# Side-chain substitutions in a minibinder against a Halomarina NAD(P)H-binding protein

The starting design was a helical minibinder of 71 residues, modelled with its first two helices lying against an NAD(P)H-binding protein from Halomarina. Every structure and binding outcome here came from computation, not experiment.

Target sequence: MTTSTPPPTSRRASVPAGRPENARTIHVVGGGRVGRALVDRLRTDGAHACLVDDTPDVVTEAMAAGVPVVEGDPTDSVVLERAGLSEADAVVAATTSDGSNLLVAQLARTCFDVETVLVRVNDPDHVETFRPLDYETVCVTSNVEDALAGRLR

Starting design: SLLRELLKAFQKQRKKNPEPEQMRANRNFMKKVLRAQKREEYGEIIAILDDEDVTEDEAFELADELYEALQ

A model of the two together, with the target as the first chain:
Amino acid sequence: MTTSTPPPTSRRASVPAGRPENARTIHVVGGGRVGRALVDRLRTDGAHACLVDDTPDVVTEAMAAGVPVVEGDPTDSVVLERAGLSEADAVVAATTSDGSNLLVAQLARTCFDVETVLVRVNDPDHVETFRPLDYETVCVTSNVEDALAGRLR
Amino acid sequence: SLLRELLKAFQKQRKKNPEPEQMRANRNFMKKVLRAQKREEYGEIIAILDDEDVTEDEAFELADELYEALQ
Repeated sequence: MTTSTPPPTSRRASVPAGRPENARTIHVVGGGRVGRALVDRLRTDGAHACLVDDTPDVVTEAMAAGVPVVEGDPTDSVVLERAGLSEADAVVAATTSDGSNLLVAQLARTCFDVETVLVRVNDPDHVETFRPLDYETVCVTSNVEDALAGRLR
Repeated sequence: SLLRELLKAFQKQRKKNPEPEQMRANRNFMKKVLRAQKREEYGEIIAILDDEDVTEDEAFELADELYEALQ
């Protein structure tokens, strides 16, 4: 009678949902319509998403909805440190100000060494300025154009 | 305009939390942004930002003044 070593019987107890590699920490800067919707979606997808905004009404509404939020000027590195950017896997600069988004991206990269930095571009005329700076950008206008054109095919 | 927005953000950061290493990184970053514009009229601003004898406070204050003069 030959017996083989059975495979590990604890296979059912292997990697559970919510492992550190599955739970990204993402900071979204700017709690306007886009940024708040993004945080809500990311949290639904299982990420640890946090909002950063300096508008008291935005902060109050996020808190009332149970959304993690840090109140402060996101171009202030002290605010970003308090928000925990040094532990972030990604930062999304999603305000309606292209200059603020650019500074937030610079701070995230140089001050906090964030690996993934995504930058919202509001004015399509700024795209050529952003291109040589090597940030991953999402231009609002061109993405809406692409989506609308795609629906007309 | 993008440059006005960025200059305002840098000035605001400098006044609230003037970290020397970050101010130098911001200065170098502003030069990259200005060079990307490929506008000859920005050459004087770039030269000031390149001048190591100009402090971070002086460089950003003068850059803001020169930018406003171009408007």

On binder helix 1, Leu2 sat among target Asp98, His126, Thr129 and Phe130, while Leu6, Ala9 and Phe10 gathered around target Leu103. Binder Lys12 and Lys16 formed salt bridges with target Asp73. On helix 2, Phe29 lay against target Leu102, Gln106, Leu133 and Tyr135.

## Helix 2 and the approach from helix 1

The first mutant, A25M, lengthened binder Ala25, whose backbone hydrogen-bonded to target Gln106. Its predicted effect on binding was neutral, and the starting design was retained. Met25 reached target Thr110 and Cys111, but binder Phe29 and Lys32 came away from target Leu133, and Phe29 from Tyr135 as well. The gains and losses may have cancelled.

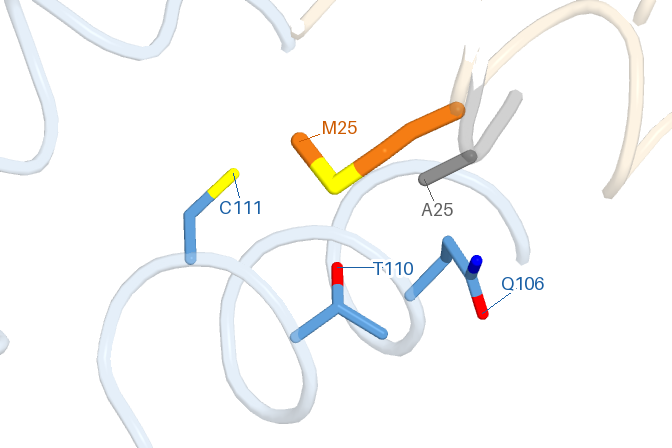
A25M beside target Gln106, Thr110 and Cys111, with the old side chain gray, the new one orange and target residues blue. Throughout, dashed lines are the polar contacts of just the one model drawn; the text counts only contacts that most of the models share.

N17S shortened binder Asn17, a loop residue that hydrogen-bonded to target Ser77. It rendered the binder neither more nor less potent in the prediction and was not kept. Ser17 made no lasting target contact, suggesting that the original hydrogen bond contributed little.

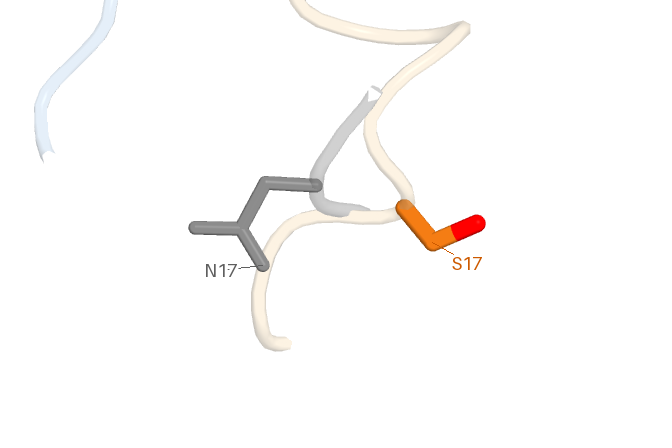
N17S, with the old binder laid onto the new pose and no target residue near enough to draw.

K16R/Q22I/A25M/A36I spanned both helices. Binder Lys16 had paired with target Asp73, Gln22 had met Leu107 and hydrogen-bonded to Thr110, Ala25 had bonded to Gln106, and Ala36 had rested on Thr129. The combination left the design a stronger predicted binder, and it became the best design so far. Arg16 kept the salt bridge and also packed against Asp73, Ile22 grazed target Ser77 and Cys111, and Met25 met Thr110 and Cys111. Ile36 spread across target Thr129, Pro132 and Leu133, although binder Phe29 lost Tyr135. Greater nonpolar coverage plausibly helped, but no single substitution could be credited, and A25M alone had been neutral.

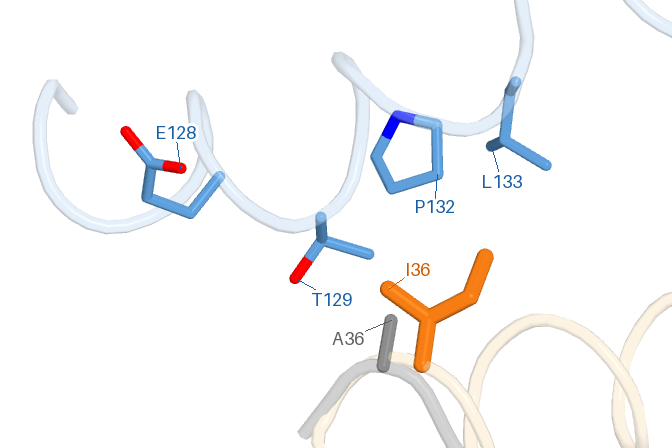
A36I beside target Glu128, Thr129, Pro132 and Leu133.

## The amino-terminal end of helix 1

L2Q put an amide in place of binder Leu2, which nestled among target Asp98, Leu102, His126, Thr129 and Phe130 and made a backbone hydrogen bond to His126. Carrying L2Q, the binder was predicted to be far weaker than the best design so far. No reliable binding arrangement emerged. Glutamine is similar to leucine in size, so the likely cost was burying a polar group.

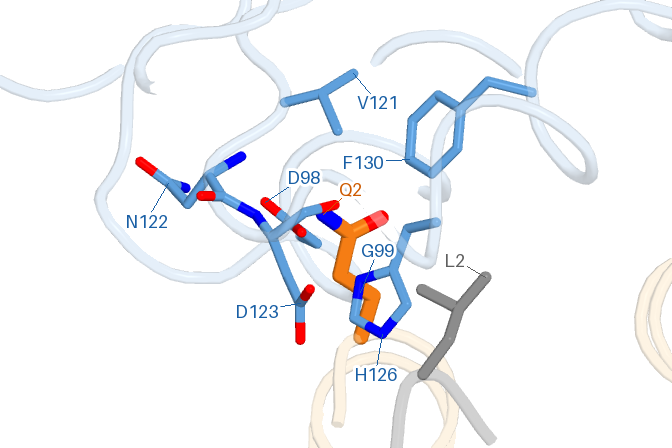
L2Q laid onto the earlier design's pose, near target Asp98, Gly99, His126 and Phe130.

L2N/Q13V replaced the same leucine along with binder Gln13, which hydrogen-bonded to the backbone of target Thr75. The computed effect on binding was strongly negative, and the binder could not be placed with confidence. A polar residue at position 2 was again a plausible cause, although Val13 also lacked glutamine's hydrogen-bonding amide.

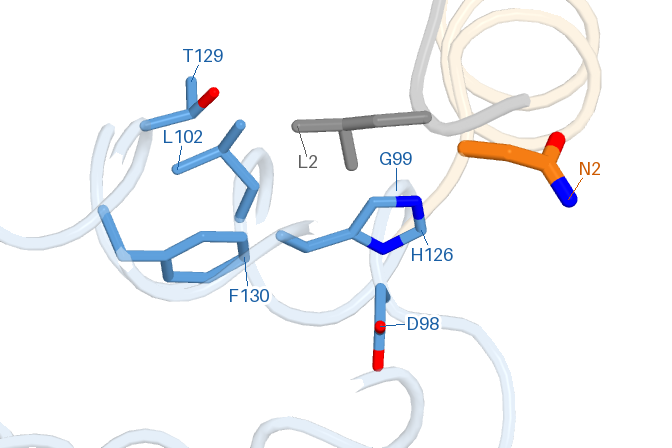
L2N laid onto the earlier design's pose, among target Asp98, Leu102, His126, Thr129 and Phe130.

L6E introduced a carboxylate at binder Leu6, which lightly brushed target Gly99, Leu102 and Leu103. It rendered the binder far less potent in the model, with no dependable pose. Despite its light contacts, position 6 faced nonpolar surface, where a charge would probably lose water without gaining a partner.

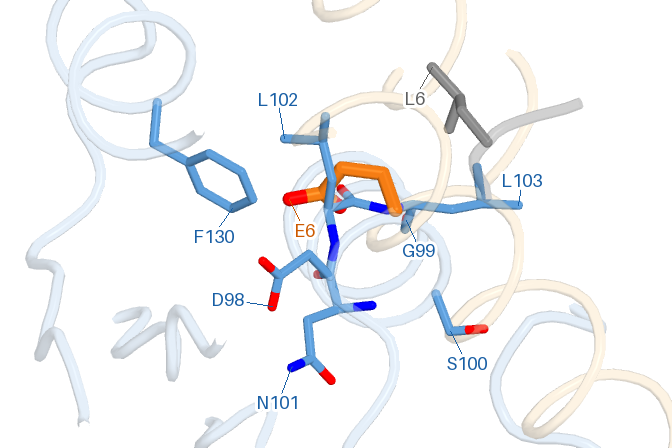
L6E laid onto the earlier design's pose, near target Asp98, Gly99, Leu102 and Leu103.

## Across the two-helix face

A9Y/R16H/N26I/V33L altered binder Arg16, the partner of target Asp73, and three lightly engaged positions. Ala9 lay near target Thr75, Gly99, Ser100 and Leu103, Asn26 near Leu103, and Val33 near Leu102 and Thr129. The set left the design a weaker predicted binder. Tyr9 gained packing and a hydrogen bond to target Ser97, but His16 held Asp73 by a hydrogen bond instead of a salt bridge. Ile26 made no stable contact, Leu33 stayed marginal, and binder Phe10 lost target Leu103. The lost charge pair or shifted packing may have outweighed the gains.

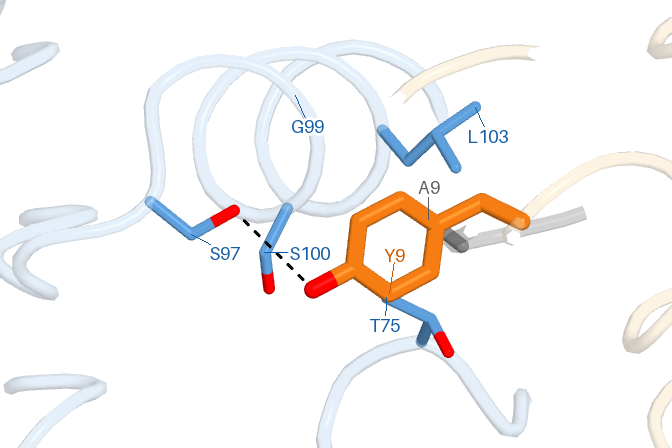
A9Y beside target Thr75, Ser97, Gly99, Ser100 and Leu103.

E5N/F29W/K32Q/I36Y changed binder Glu5, which hydrogen-bonded to the backbone of target Asp98 and Gly99 despite the nearby negative charge. It also replaced binder Phe29, Lys32 and Ile36, which surrounded target Leu133. With these substitutions, the binder was expected to be much weaker than the best design so far. Its placement was uncertain. Larger rings may have crowded helix 2, or Asn5 may have fallen short of the target backbone, but the causes could not be separated.

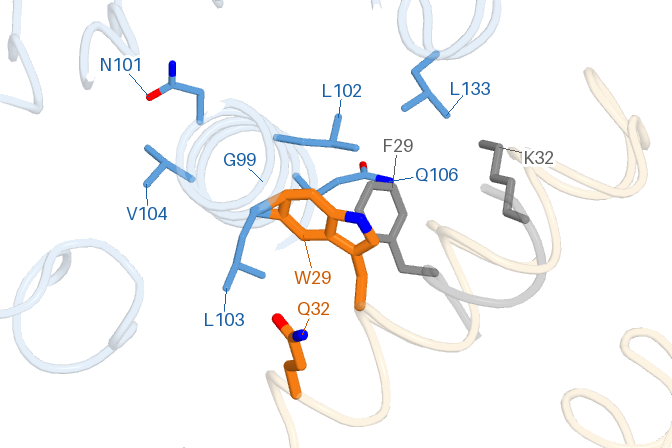
F29W and K32Q with target Leu102, Leu103, Gln106 and Leu133.

L2V/Q37G shortened binder Leu2 in its pocket and removed the side chain of Gln37, which packed against and hydrogen-bonded to target Thr129. The modelled effect on binding was negative. Val2 retained target His126 and Thr129 but no longer reached Asp98, Leu102 or Phe130, and Gly37 had no persistent contact. An underfilled pocket, the missing hydrogen bond and glycine's tendency to loosen helices could all have contributed.

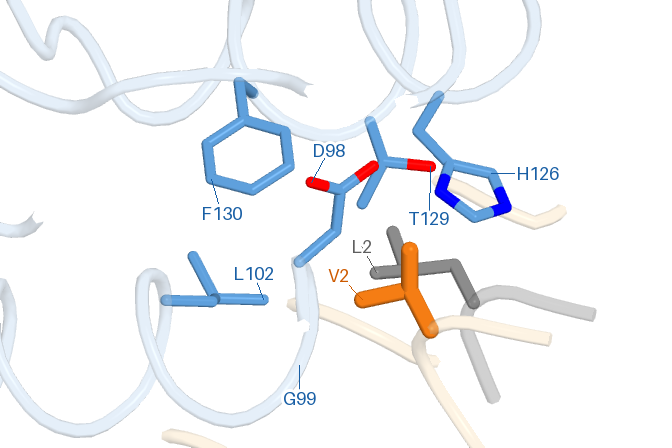
L2V among target Asp98, Leu102, His126, Thr129 and Phe130.

## The edges of the interface

K8R/N17H exchanged binder Lys8, which had no regular target partner, and Asn17, which by then only skimmed target Asp76, Ser77 and Val78. The pair rendered the binder more potent in the prediction and was carried forward. Neither new side chain held a steady contact, so their own interactions did not explain the gain. Binder Arg16 did pair with both target Asp73 and Asp76 in this design, possibly an indirect benefit.

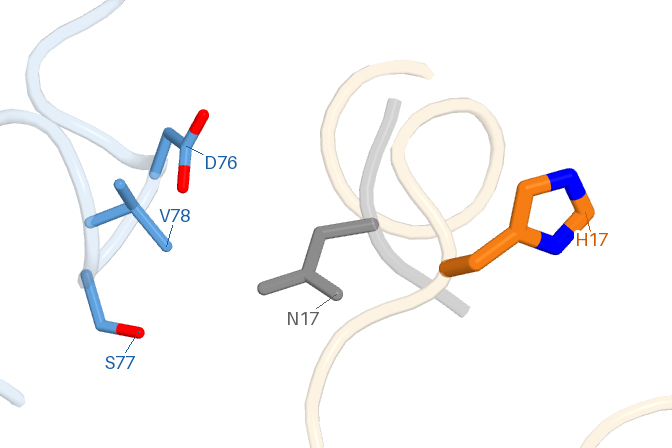
N17H beside target Asp76, Ser77 and Val78.

K32R preserved the charge of binder Lys32, which leaned on target Leu133. It left the design a weaker binder by computation. Arg32 kept that contact and added a hydrogen bond to the backbone of target Pro132, so the contacts offered no clear reason for the decline.

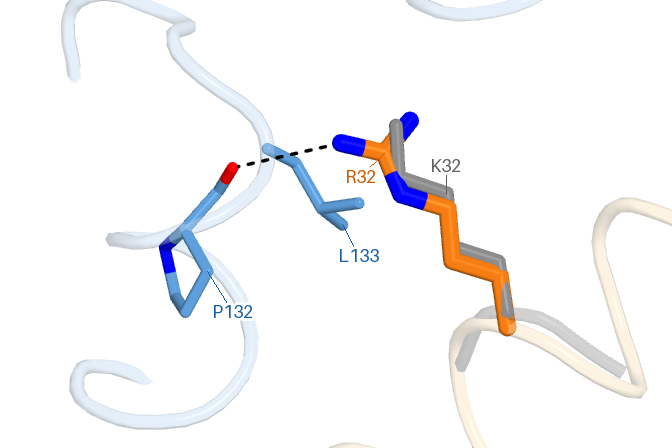
K32R beside target Pro132 and Leu133.

L2Y/K32Q placed an aromatic ring in the pocket around binder Leu2 and removed the charge of Lys32, next to target Leu133. Carrying both, the binder was predicted to be far weaker than the best design so far. Each new residue kept its predecessor's packing partners, but the backbone hydrogen bond to target His126 disappeared, and binder Arg16 and Gln37 lost some packing. Together with new contacts at binder positions 5, 6 and 9, this suggested that the bulky tyrosine had shifted helix 1, though its role was not isolated.

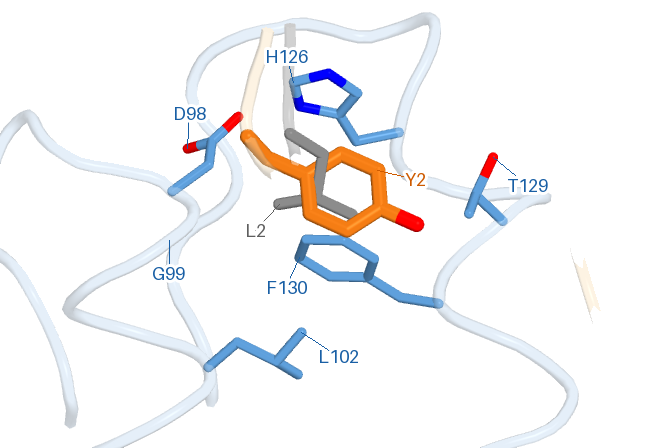
L2Y among target Asp98, Leu102, His126, Thr129 and Phe130.

E40P put proline in helix 3 at binder Glu40, which had no consistent contact with the target. The predicted effect on binding was negative. Pro40 made no contact either, while binder His17 gained target Val78 and Arg16 lost its salt bridge to Asp76. Proline's constrained backbone may have altered the fold enough to affect the interface from a distance.

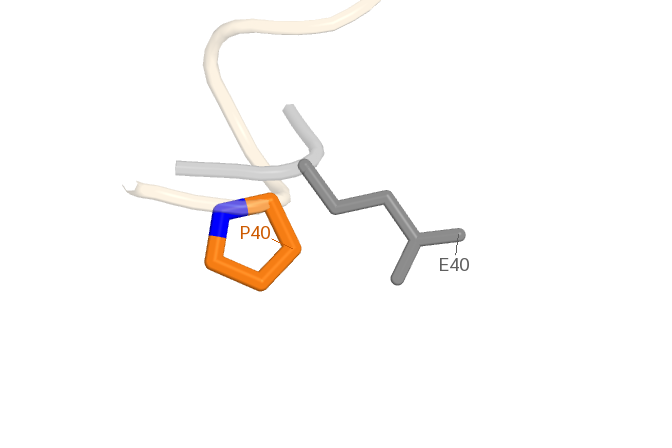
E40P, with no target residue close enough to draw.

## Around target Leu103 and Gln106

L6K/R16L/M25K/I36L redistributed charge over both helices. Binder Leu6 had grazed target Gly99, Leu102 and Leu103, Arg16 had bridged Asp73 and Asp76, Met25 had touched Thr110, and Ile36 had covered Thr129, Pro132 and Leu133. The substitutions rendered the binder far less potent in the model, and no trustworthy pose was found. As with L6E, a charge at position 6 was a likely liability, here compounded by removal of the Arg16 salt bridges.

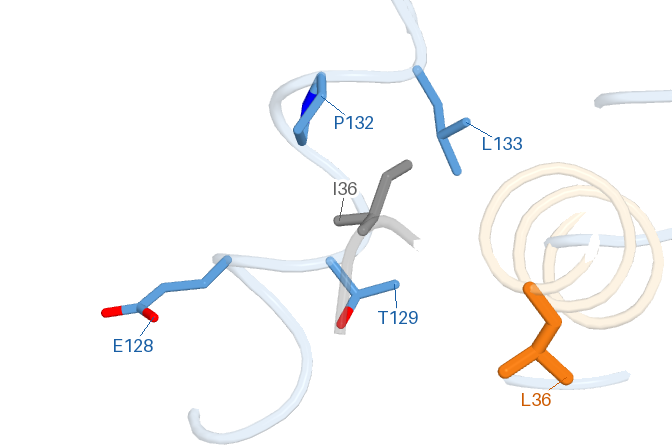
I36L laid onto the earlier design's pose, beside target Glu128, Thr129, Pro132 and Leu133.

F10M traded the ring of binder Phe10, which rested on target Leu103, for a flexible nonpolar chain. It left the design a stronger predicted binder and became part of the best design so far. Met10 kept Leu103, binder Leu6 settled onto it too, and His17 hydrogen-bonded to target Asp76 and met Val78. Binder Arg16, Met25 and Gln37 each lost some packing. The slimmer side chain probably let helix 1 seat more comfortably.

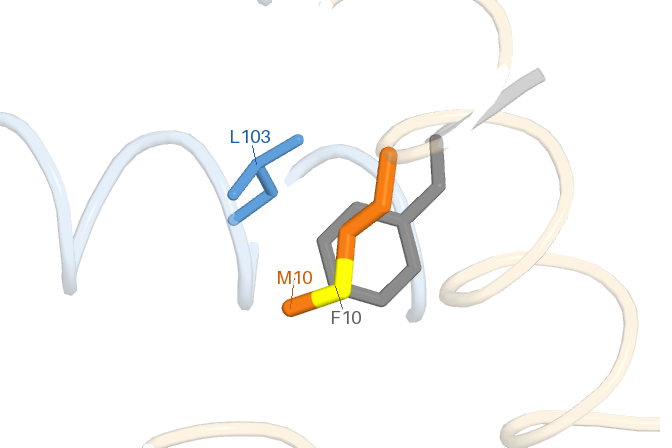
F10M beside target Leu103.

N26M replaced binder Asn26, a polar residue just within reach of target Leu103, Gln106 and Leu107. Carrying N26M, the binder was predicted to be far stronger than the best design so far, and the substitution was kept. Met26 packed against Leu103, while binder Met25 moved from target Cys111 onto Gln106 and Leu107, and Leu2 lost Leu102. Covering Leu103 with nonpolar atoms was the likely benefit. Isoleucine had made no stable contact here in an earlier combination, suggesting that reach and flexibility also mattered.

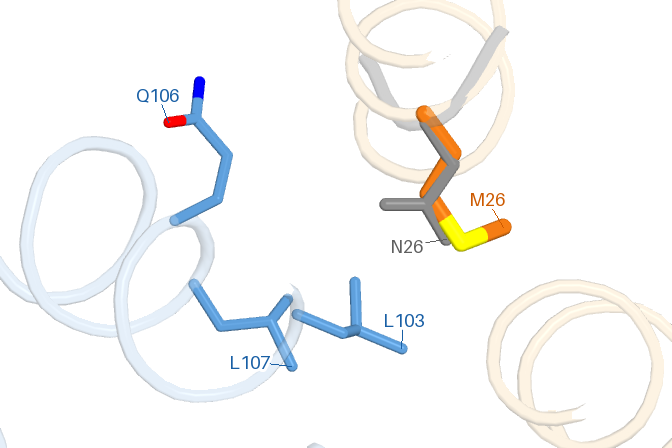
N26M beside target Leu103, Gln106 and Leu107.

F29Q put an amide in place of binder Phe29, whose ring spanned target Leu102, Gln106 and Leu133. The computed effect on binding was strongly negative. Gln29 hydrogen-bonded to Gln106 but lost both leucines, while binder Met10 lost target Leu103 and Gln37 its bond to Thr129. The new polar contact apparently could not replace the ring's broad packing.

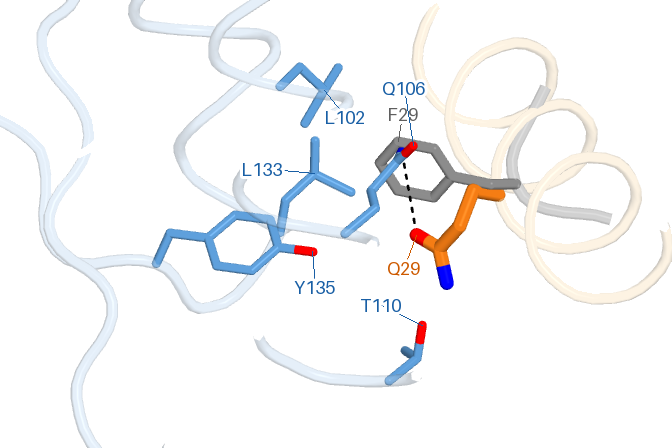
F29Q among target Leu102, Gln106, Thr110, Leu133 and Tyr135.

## The whole interface

The best design overall carried K8R/F10M/K16R/N17H/Q22I/A25M/N26M/A36I. It was predicted to bind far better than the starting design, with a confidently modelled interface.

Final design: SLLRELLRAMQKQRKRHPEPEIMRMMRNFMKKVLRIQKREEYGEIIAILDDEDVTEDEAFELADELYEALQ

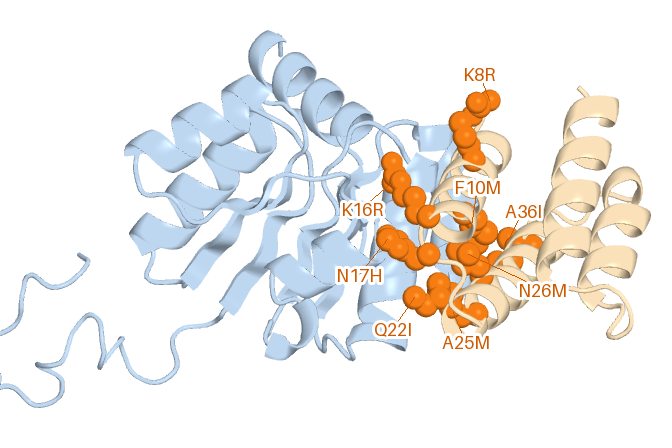
The final complex, with the target pale blue, the binder pale orange and side chains that differ from the start as orange spheres.

The predictions favored a nonpolar centre fitted to the target's leucines. Binder Leu6, Ala9, Met10 and Met26 enclosed target Leu103, and each of those methionines was supported by a single substitution. An aromatic Phe29 bridged target Leu102 and Leu133, and leucine was the best residue tried at position 2, beside target His126 and Phe130.

Around this centre, the favored design placed binder Ile36 against target Pro132, positive Lys12 and Arg16 at the acidic Asp73 and Asp76 loop, and hydrogen-bonding side chains at positions 5, 13, 17 and 37. Their individual contributions were not established. The predictions argued against charge at binder position 6, glutamine at 29, arginine at 32 and proline at 40, and they disfavored every mutant with a polar, smaller or bulkier residue at position 2.